Side-chain swaps in a minibinder against a Providencia sneebia pentapeptide repeat protein

The binder covered a stretch of loops near the C-terminal end of the target sequence, which came from a pentapeptide repeat-containing protein of Providencia sneebia. This surface combined nonpolar side chains, among them leucines, a methionine and a phenylalanine, with asparagines, a lysine and exposed backbone groups.

Target sequence: MSHTHLQHACLSGANLKFATLQYADLRNTDLTHCDLTKANLTGANLQGAILFNADLSHANLTNANLANTKLCGINLMTVIF

Starting binder, 66 residues: SPSNENEKNAIEAFESTMDQLGISPKEKKKLIKQAKKIFEQKPDLTILERLKIFVKMLKEALKKQQ

Modelled complex:
């Protein structure tokens, strides 16, 4: 799957439901209030990304890089690790 | 330091998760204290590893309420 290059993008409030973002470069991306429900983020680089109040329900974060990622307002219970 | 920031970010995710589940303030404080004790003994954990540990702890705590 794609190695999408979205570093430094502003995607706040975006509908990313079911997004195929495996190995995506999401460094320093603004994902505030994004709907990432069931998104595939396997191996994605989220270093420095802002996930304030993002919906990660059933999203796959296996092997994702979350260094310095802002995670306030999320719910982890259905996230796949 | 980067490891302190990673722990802070992980704890914020734990708190927001517990708040959305309606976990009482007393139980939330207990679970946060337990998580911090584990992280002090394993300071090199990544955020992802810390989130995995917390979710396991929370699922075990919720199972006891059944």
């Amino acid at each position: 799957m794609s190695h999408t290059h979205l570093q430094h993008a502003c995607l706040s409030g975006a509908n990313l439901k079911f997004a195929t973002l495996q190995y995506a470069d999401l460094r320093n991306t603004d994902l505030t209030h994004c709907d990432l429900t069931k998104a595939n983020l396997t191996g994605a680089n989220l270093q420095g990304a802002i996930l304030f109040n993002a919906d990660l329900s059933h999203a796959n974060l296996t092997n994702a890089n979350l260094a310095n990622t802002k995670l306030c307002g999320i719910n982890l219970m259905t996230v796949i690790f | 330091s980067p490891s302190n920031e990673n722990e802070k970010n992980a704890i914020e995710a734990f708190e927001s998760t517990m708040d959305q589940l309606g976990i009482s303030p007393k139980e939330k404080k207990k679970l946060i204290k337990q998580a911090k004790k584990i992280f002090e003994q394993k300071p090199d954990l990544t955020i992802l590893e810390r989130l995995k540990i917390f979710v396991k702890m929370l699922k075990e705590a919720l199972k006891k309420q059944q």

At the outset, binder helix 1 ran along target residues T69 to M77 and hydrogen-bonded to the backbone there, while helix 3 lay against target N63, L66, L76, M77 and F81. Each candidate was made from the working design, meaning the best one up to that point, and was compared with it. All structures and binding outcomes were computed rather than measured, and they may be mistaken.

1. The I47->L candidate was predicted to bind the target more strongly than the starting design. On helix 3, isoleucine had rested against target L66. Leucine kept that contact and also reached target L71, as did binder L51. A nonpolar side chain without a branch next to the backbone may have sat more comfortably at this helical position. The swap was carried forward.

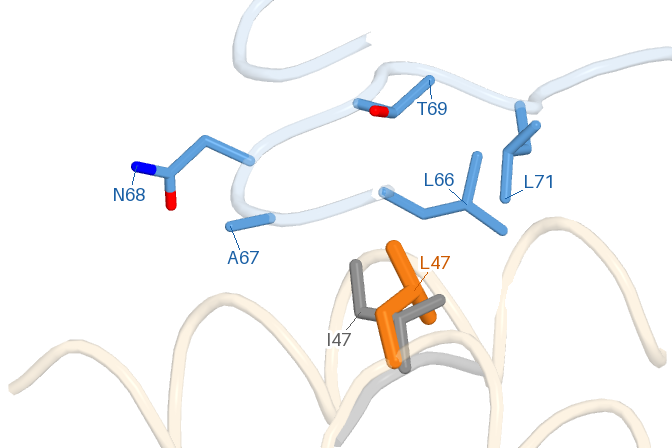
Binder swap I47->L, with the old side chain in gray, the new one in orange, and target L66, A67, N68, T69 and L71 in blue. Each close-up shows one of several predicted models, with close polar atoms joined by dashes; a bond that most other predictions lack is treated as absent in the text.

2. By the model's reckoning, L48->T made a weaker binder than the working design. Leucine on helix 3 had fitted against target N63, L66 and F81, whereas threonine only grazed target A64, L66 and F81. Binder V55 also lost touch with target F81. Threonine was probably too short and polar to cover this largely hydrophobic patch, and it was dropped.

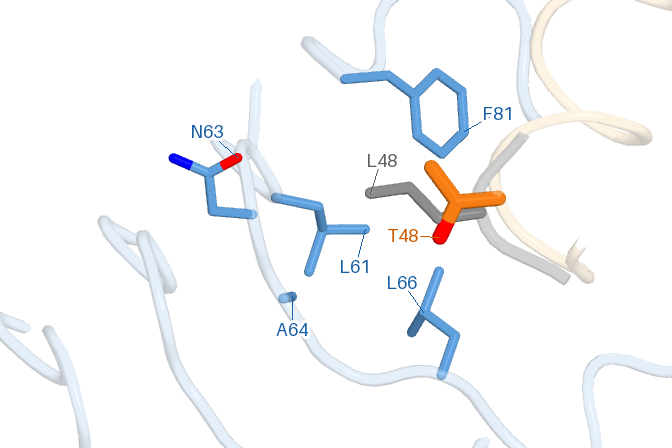
Binder swap L48->T beside target L61, N63, A64, L66 and F81.

3. L62->P seemed to hurt predicted binding. Binder L62, late in helix 3, had merely brushed target M77, and proline made no lasting contact. So marginal a contact hardly explained the result; proline, which lacks a backbone amide hydrogen, may instead have disturbed the helix. Leucine was retained.

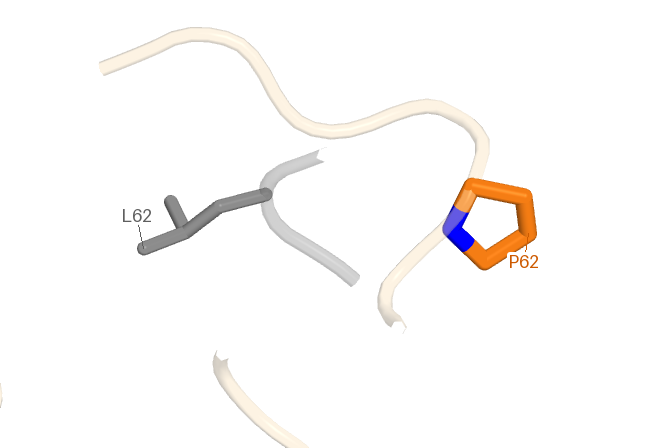
Binder swap L62->P, with the old binder laid onto the new pose and no target residue near enough to draw.

4. N9->H/L48->V was expected to weaken the complex greatly. On helix 1, histidine traded asparagine's hydrogen bond to the target T69 backbone for one to target N68, and lay against target N68, T69 and K70. Valine held target L66 but no longer reached N63 or F81. Binder E12 gained contact with target C72, but binder E5 lost its salt bridge to target K70, and binder V55 left target F81. The swaps' separate shares were unknown, and neither was kept.

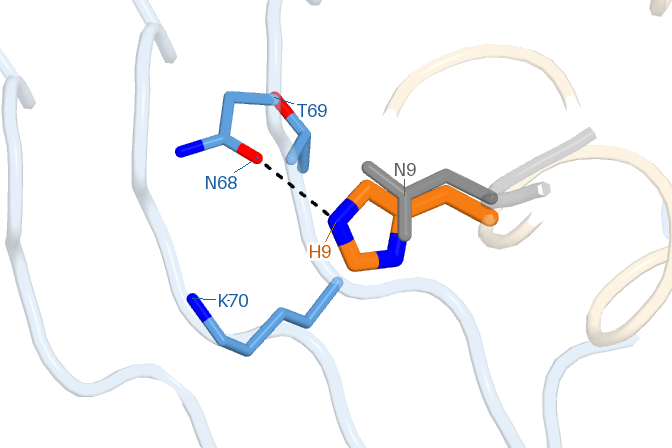
Binder swap N9->H with target N68, T69 and K70.

5. Compared with the working design, the binder carrying L21->N showed a gain in predicted affinity. In the loop after helix 1, leucine had leaned on target M77. Asparagine preserved that contact and added a hydrogen bond to target N75, which leucine's side chain could not form. This bond plausibly outweighed the contacts lost by binder A13 and F14 with target L76, and by binder T17 with target N75. Binder L62 also settled against target M77. This candidate became the working design.

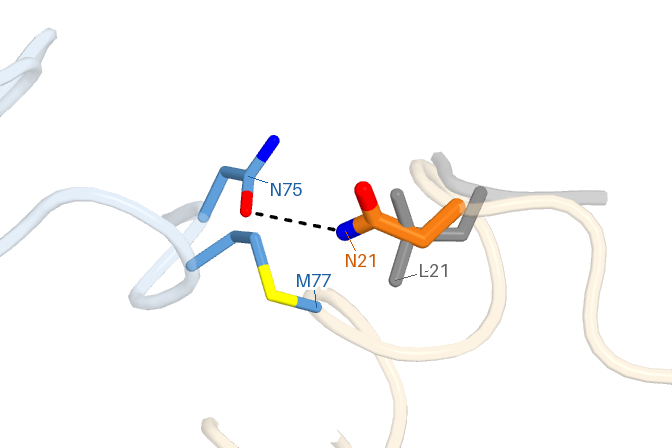
Binder swap L21->N next to target N75 and M77.

6. E12->I/L48->K amounted to a downgrade in modelled binding. Isoleucine on helix 1 pressed against target C72, which glutamate had only skimmed. Lysine hydrogen-bonded to the target L61 backbone and stayed on target L66 and F81, but left N63. Binder N6 lost its bond to the target N68 backbone, and binder L47 and V55 parted from target L71 and F81, respectively. A charge on the hydrophobic patch may have been costly, although neither swap was isolated. Both were discarded.

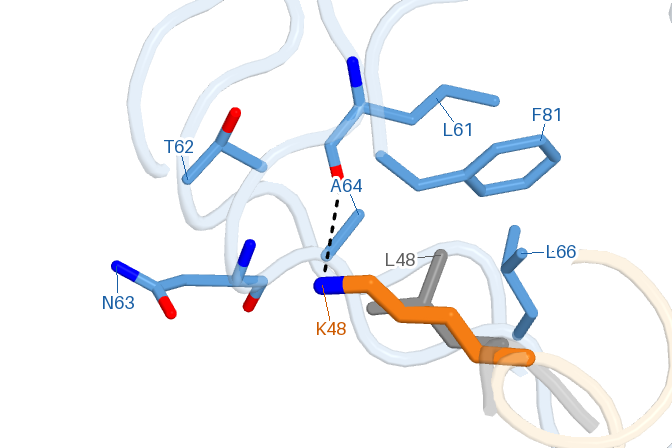
Binder swap L48->K among target L61, T62, N63, A64, L66 and F81.

7. The E5->R/L48->W candidate was predicted to bind about as strongly as the working design. Arginine on helix 1 hydrogen-bonded to target N68, but replaced the salt bridge to target K70 with a close approach of like charges. Tryptophan kept leucine's partners, extended to target T62 and A64, and bonded to the target L61 backbone. A gain may have offset a loss, or both swaps may have mattered little. Neither was adopted.

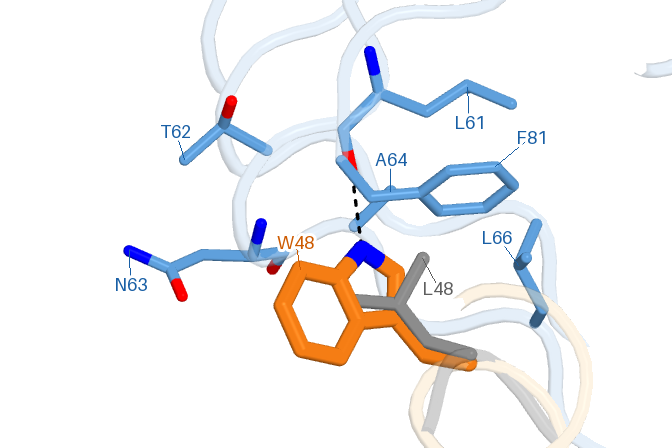
Binder swap L48->W with target L61, T62, N63, A64, L66 and F81.

8. The model judged the E12->D/R50->Y candidate a stronger binder than the working design. The shorter aspartate sat against target C72, where glutamate had made only glancing contact. Position 50, on helix 3, had no consistent contact with the target before or after. Binder E5 gained contact with target N68, while binder L51 lost target L71. These changes did not clearly explain the gain, and an indirect effect of tyrosine remained possible. The two swaps were carried forward together.

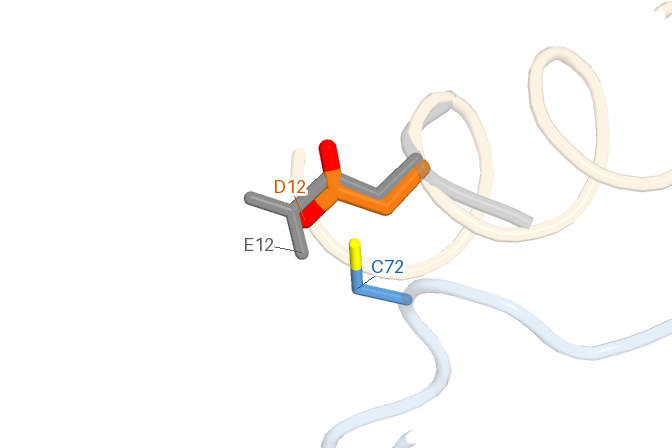
Binder swap E12->D beside target C72.

9. Q20->K seemed not to matter for predicted binding. Glutamine, at the end of helix 1, had hydrogen-bonded to the backbone of target G73 and I74 and touched N75. Lysine kept the bond to target G73 and lay along I74 and N75, so another long polar side chain could apparently do much the same job. Glutamine stayed.

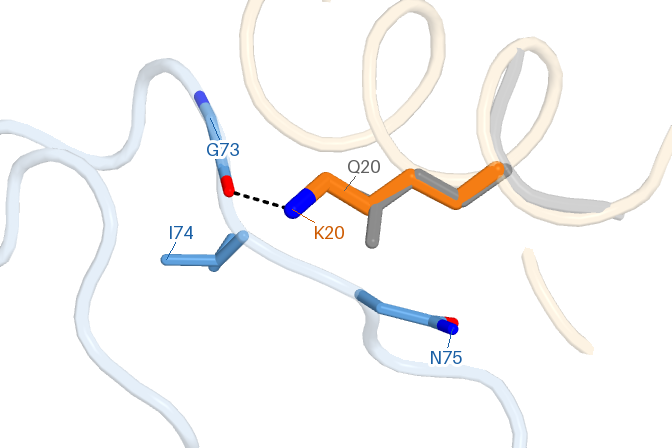
Binder swap Q20->K alongside target G73, I74 and N75.

10. Q20->N/L48->F was expected to loosen the complex. Asparagine, a methylene shorter than glutamine, still touched target N75 but lost the hydrogen bonds to the target G73 and I74 backbone. Phenylalanine remained on target L66 and F81 and exchanged N63 for T62. The shorter reach at binder position 20 was a plausible cause, but the aromatic ring could also have contributed. The pair was set aside.

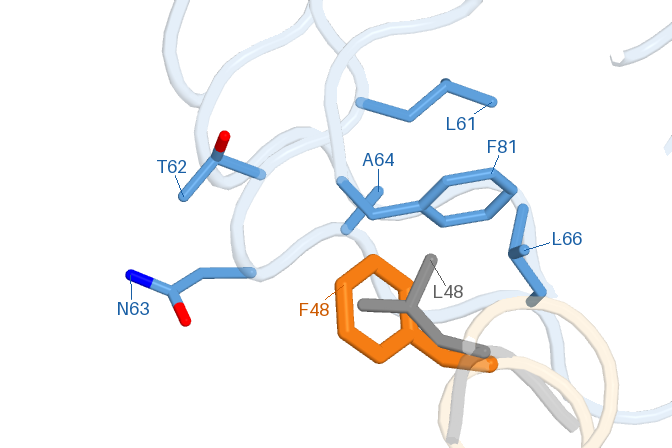
Binder swap L48->F near target L61, T62, N63, A64, L66 and F81.

11. Relative to the working design, N21->K brought a loss of computed affinity. Lysine still lay against target M77 but made no hydrogen bond to target N75. Renewed contact between binder T17 and target N75 apparently did not compensate. The result supported the inference that the loop benefited from asparagine's particular bond, more than from polarity alone. Asparagine was retained.

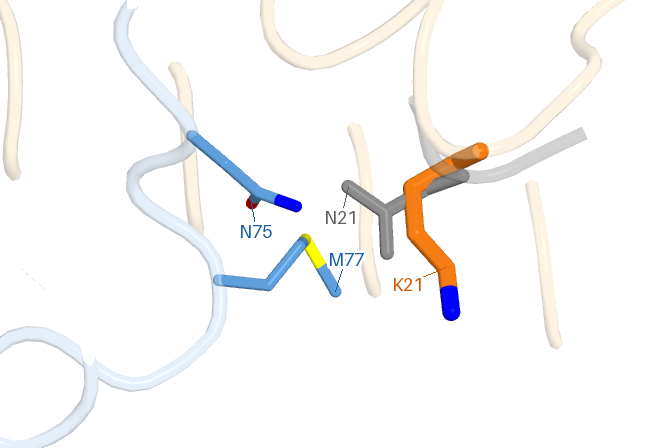
Binder swap N21->K with target N75 and M77.

12. L47->M was a neutral swap for modelled binding. Methionine maintained contact with target L66 but gave up target L71, so the latter contact appeared dispensable. Like leucine, and unlike the original isoleucine, methionine offered a nonpolar chain unbranched at the beta carbon, which may have been the more relevant feature. The working design kept leucine.

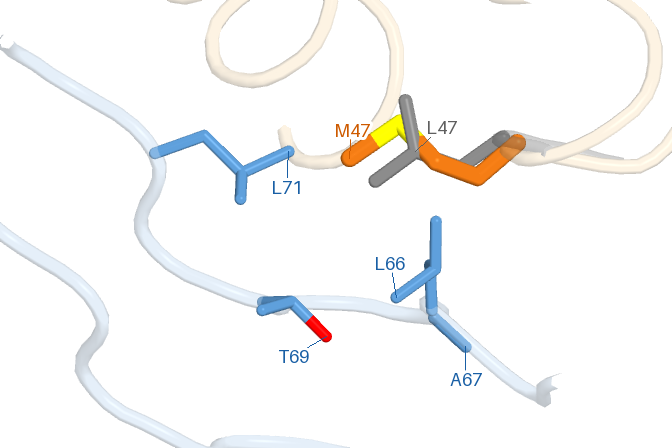
Binder swap L47->M beside target L66, A67, T69 and L71.

13. The T17->L candidate was predicted to bind less strongly than the working design. Threonine on helix 1 had formed a backbone-to-backbone hydrogen bond with target I74 and another bond to the target L76 backbone. Leucine lost both and simply rested on target N75, L76 and M77. Binder S16 shifted its packing from target G73 to C72 and lost its own bond to target I74. New contacts from binder V55 and K59 to target M77 seemingly could not make up for the disrupted bonding. The swap was not kept.

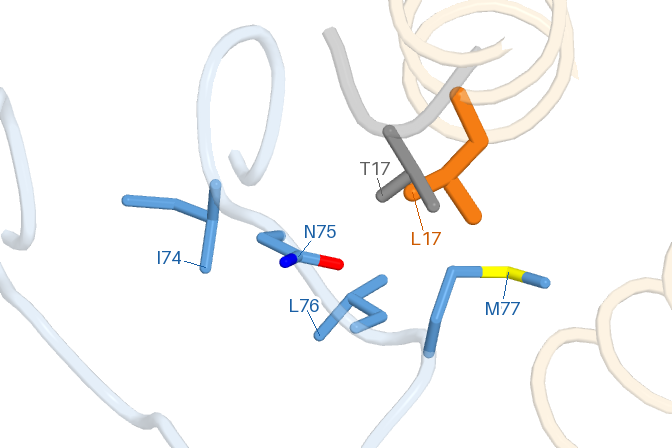
Binder swap T17->L with target I74, N75, L76 and M77.

14. By the model's estimate, N9->A gave as good a binder as the working design. Asparagine had bonded to the target T69 backbone and lain against T69 and K70, while alanine scarcely reached target T69 and L71. Binder E5 also lost its salt bridge to target K70 and its contact with N68. These interactions therefore appeared to contribute little, and their loss alone was unlikely to explain candidate 4. Asparagine remained.

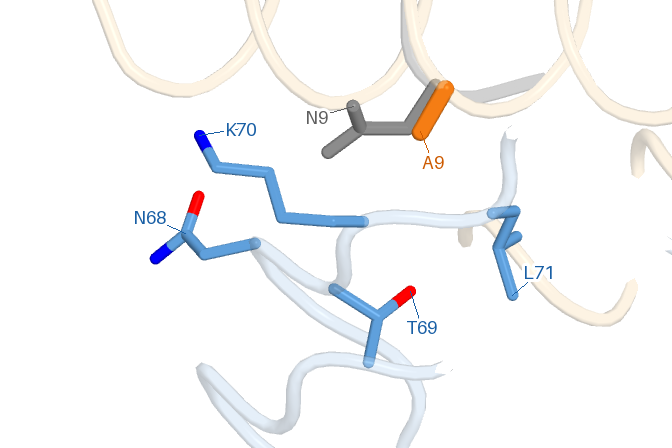
Binder swap N9->A near target N68, T69, K70 and L71.

15. A13->G/L51->F appeared to harm computed binding. Alanine on helix 1 had nestled against target L71 and I74, and glycine left only faint contact there. Phenylalanine on helix 3 kept target L76 and F81 and added L66 and L71, while binder E5 and N6 lost their contacts with target N68. The ring's wider reach thus came with no net benefit, though this candidate alone could not separate the swaps. Neither was carried forward.

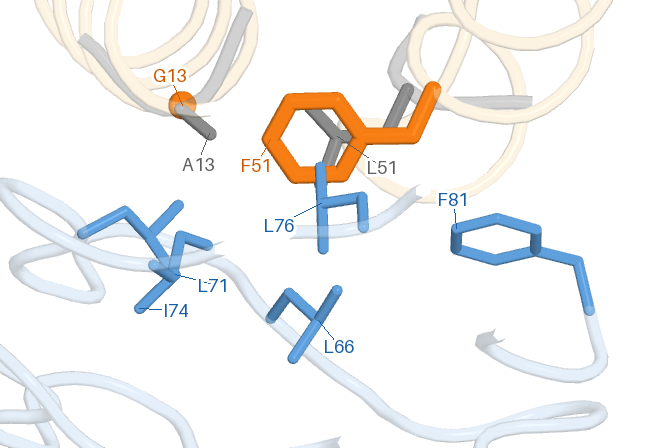
Binder swaps A13->G/L51->F with target L66, L71, I74, L76 and F81.

16. A13->G alone was expected to leave the strength of the complex about unchanged. Removing the methyl group again reduced contact with target L71 and I74 to a graze, but binder L51 now reached target L71, perhaps in compensation. This suggested that the loss in candidate 15 came from phenylalanine, either by itself or in combination with glycine. Alanine was kept.

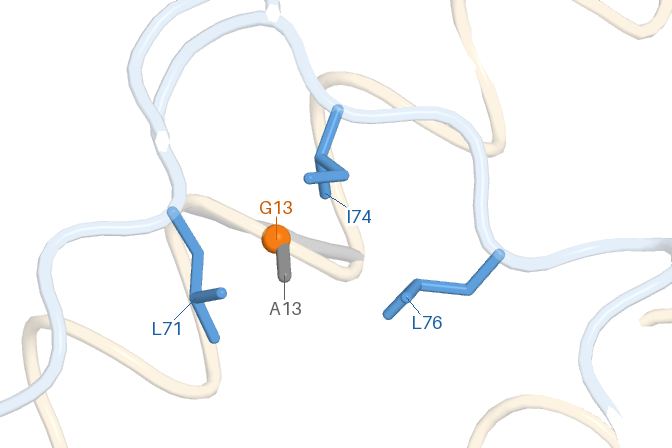
Binder swap A13->G beside target L71, I74 and L76.

17. Against the working design, Q20->K/N21->L showed a drop in predicted affinity. Lysine lay along target G73, I74 and N75 without glutamine's hydrogen bonds. Leucine touched target M77 but lost the bond to target N75, a residue that binder T17 contacted once more. Because Q20->K alone had been neutral, and asparagine had outperformed leucine in candidate 5, the reversal at position 21 was the likelier cause. Both swaps were dropped.

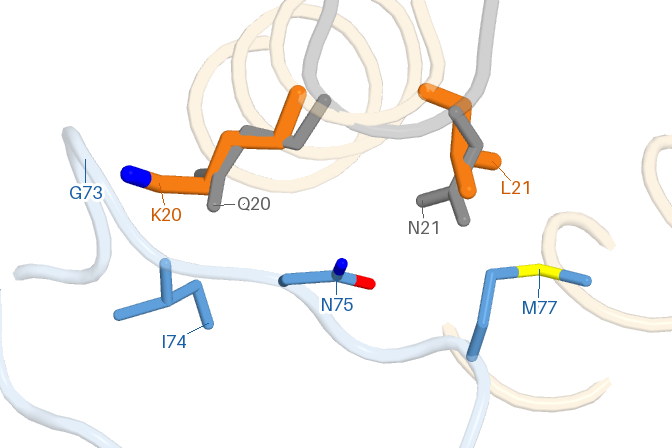
Binder swaps Q20->K/N21->L with target G73, I74, N75 and M77.

18. P2->H/L51->I counted as a downgrade to predicted binding. Proline, at the start of helix 1, had lightly touched target N68, and histidine found no stable partner. Isoleucine retained leucine's contacts with target L76 and F81, but binder V55 came away from target L76. Beta branching may have unsettled the neighbouring packing, although an effect of histidine could not be excluded. The pair was not adopted.

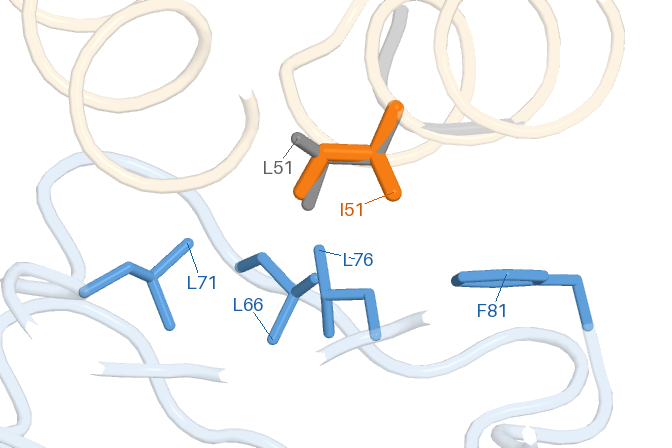
Binder swap L51->I among target L66, L71, L76 and F81.

19. The T17->W candidate was predicted to bind far less strongly than the working design. It could not be placed reliably on the target, so no new contacts could be assigned. Threonine had sat close to the backbone of target I74 and L76, and the bulky indole probably could not fit there, in keeping with the milder loss for leucine. Threonine was retained.

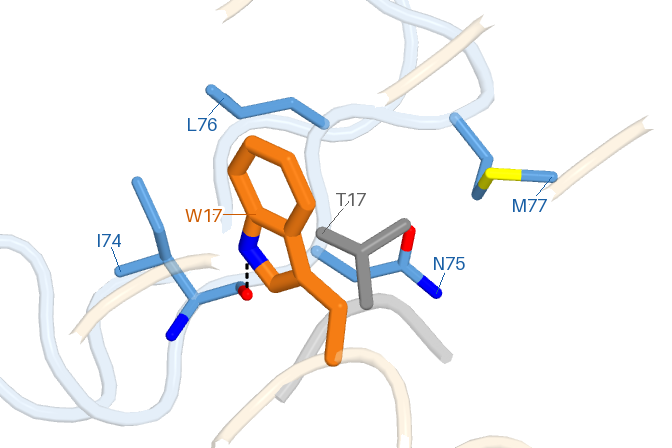
Binder swap T17->W with target I74, N75, L76 and M77.

The best design overall was candidate 8, which carried E12->D/L21->N/I47->L/R50->Y. Its predicted binding was far better than that of the starting design, and its interface was modelled with confidence.

Final binder: SPSNENEKNAIDAFESTMDQNGISPKEKKKLIKQAKKIFEQKPDLTLLEYLKIFVKMLKEALKKQQ

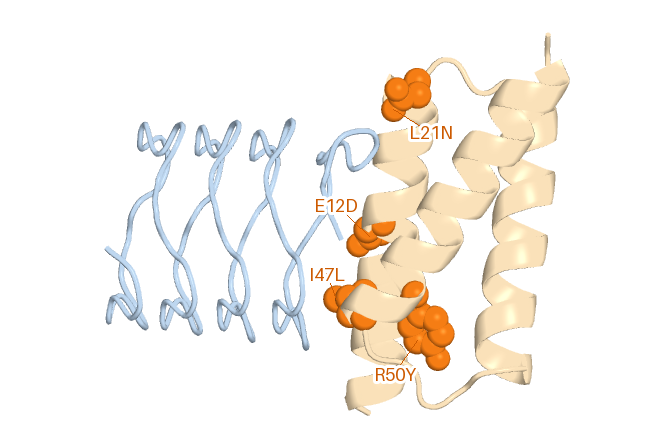
The whole final complex, with the target in pale blue, the binder in pale orange, and side chains that differ from the start as orange spheres.

Taken together, the predictions favored a binder that met target G73 to L76 with hydrogen bonds and covered the adjoining hydrophobic surface with nonpolar side chains. Binder S16, T17 and Q20 supplied the bonds to the target backbone. Position 17 was best served by the small, polar threonine, and position 20 by a long polar residue, either glutamine or lysine. At position 21, asparagine bonded to target N75 was preferred to both leucine and lysine.

On helix 3, the predictions favored leucine or methionine at position 47, against target L66, and leucines at 48 and 51, which together covered target L66, L76 and F81. Tryptophan at 48 was tolerated alongside E5->R. Binder K52, V55, L58 and K59 completed the cover of target L76, M77 and F81 but were never varied. Binder D12 and Y50 were supported only as a pair, while N9 and A13 could each be trimmed without a predicted penalty.

The changes to avoid, by these predictions, were bulky side chains at binder position 17, loss of the hydrogen bond at 21, threonine at 48 and proline at 62. Valine, lysine or phenylalanine at 48, asparagine at 20, and phenylalanine or isoleucine at 51 were also suspect, with less certainty because each came with a second swap.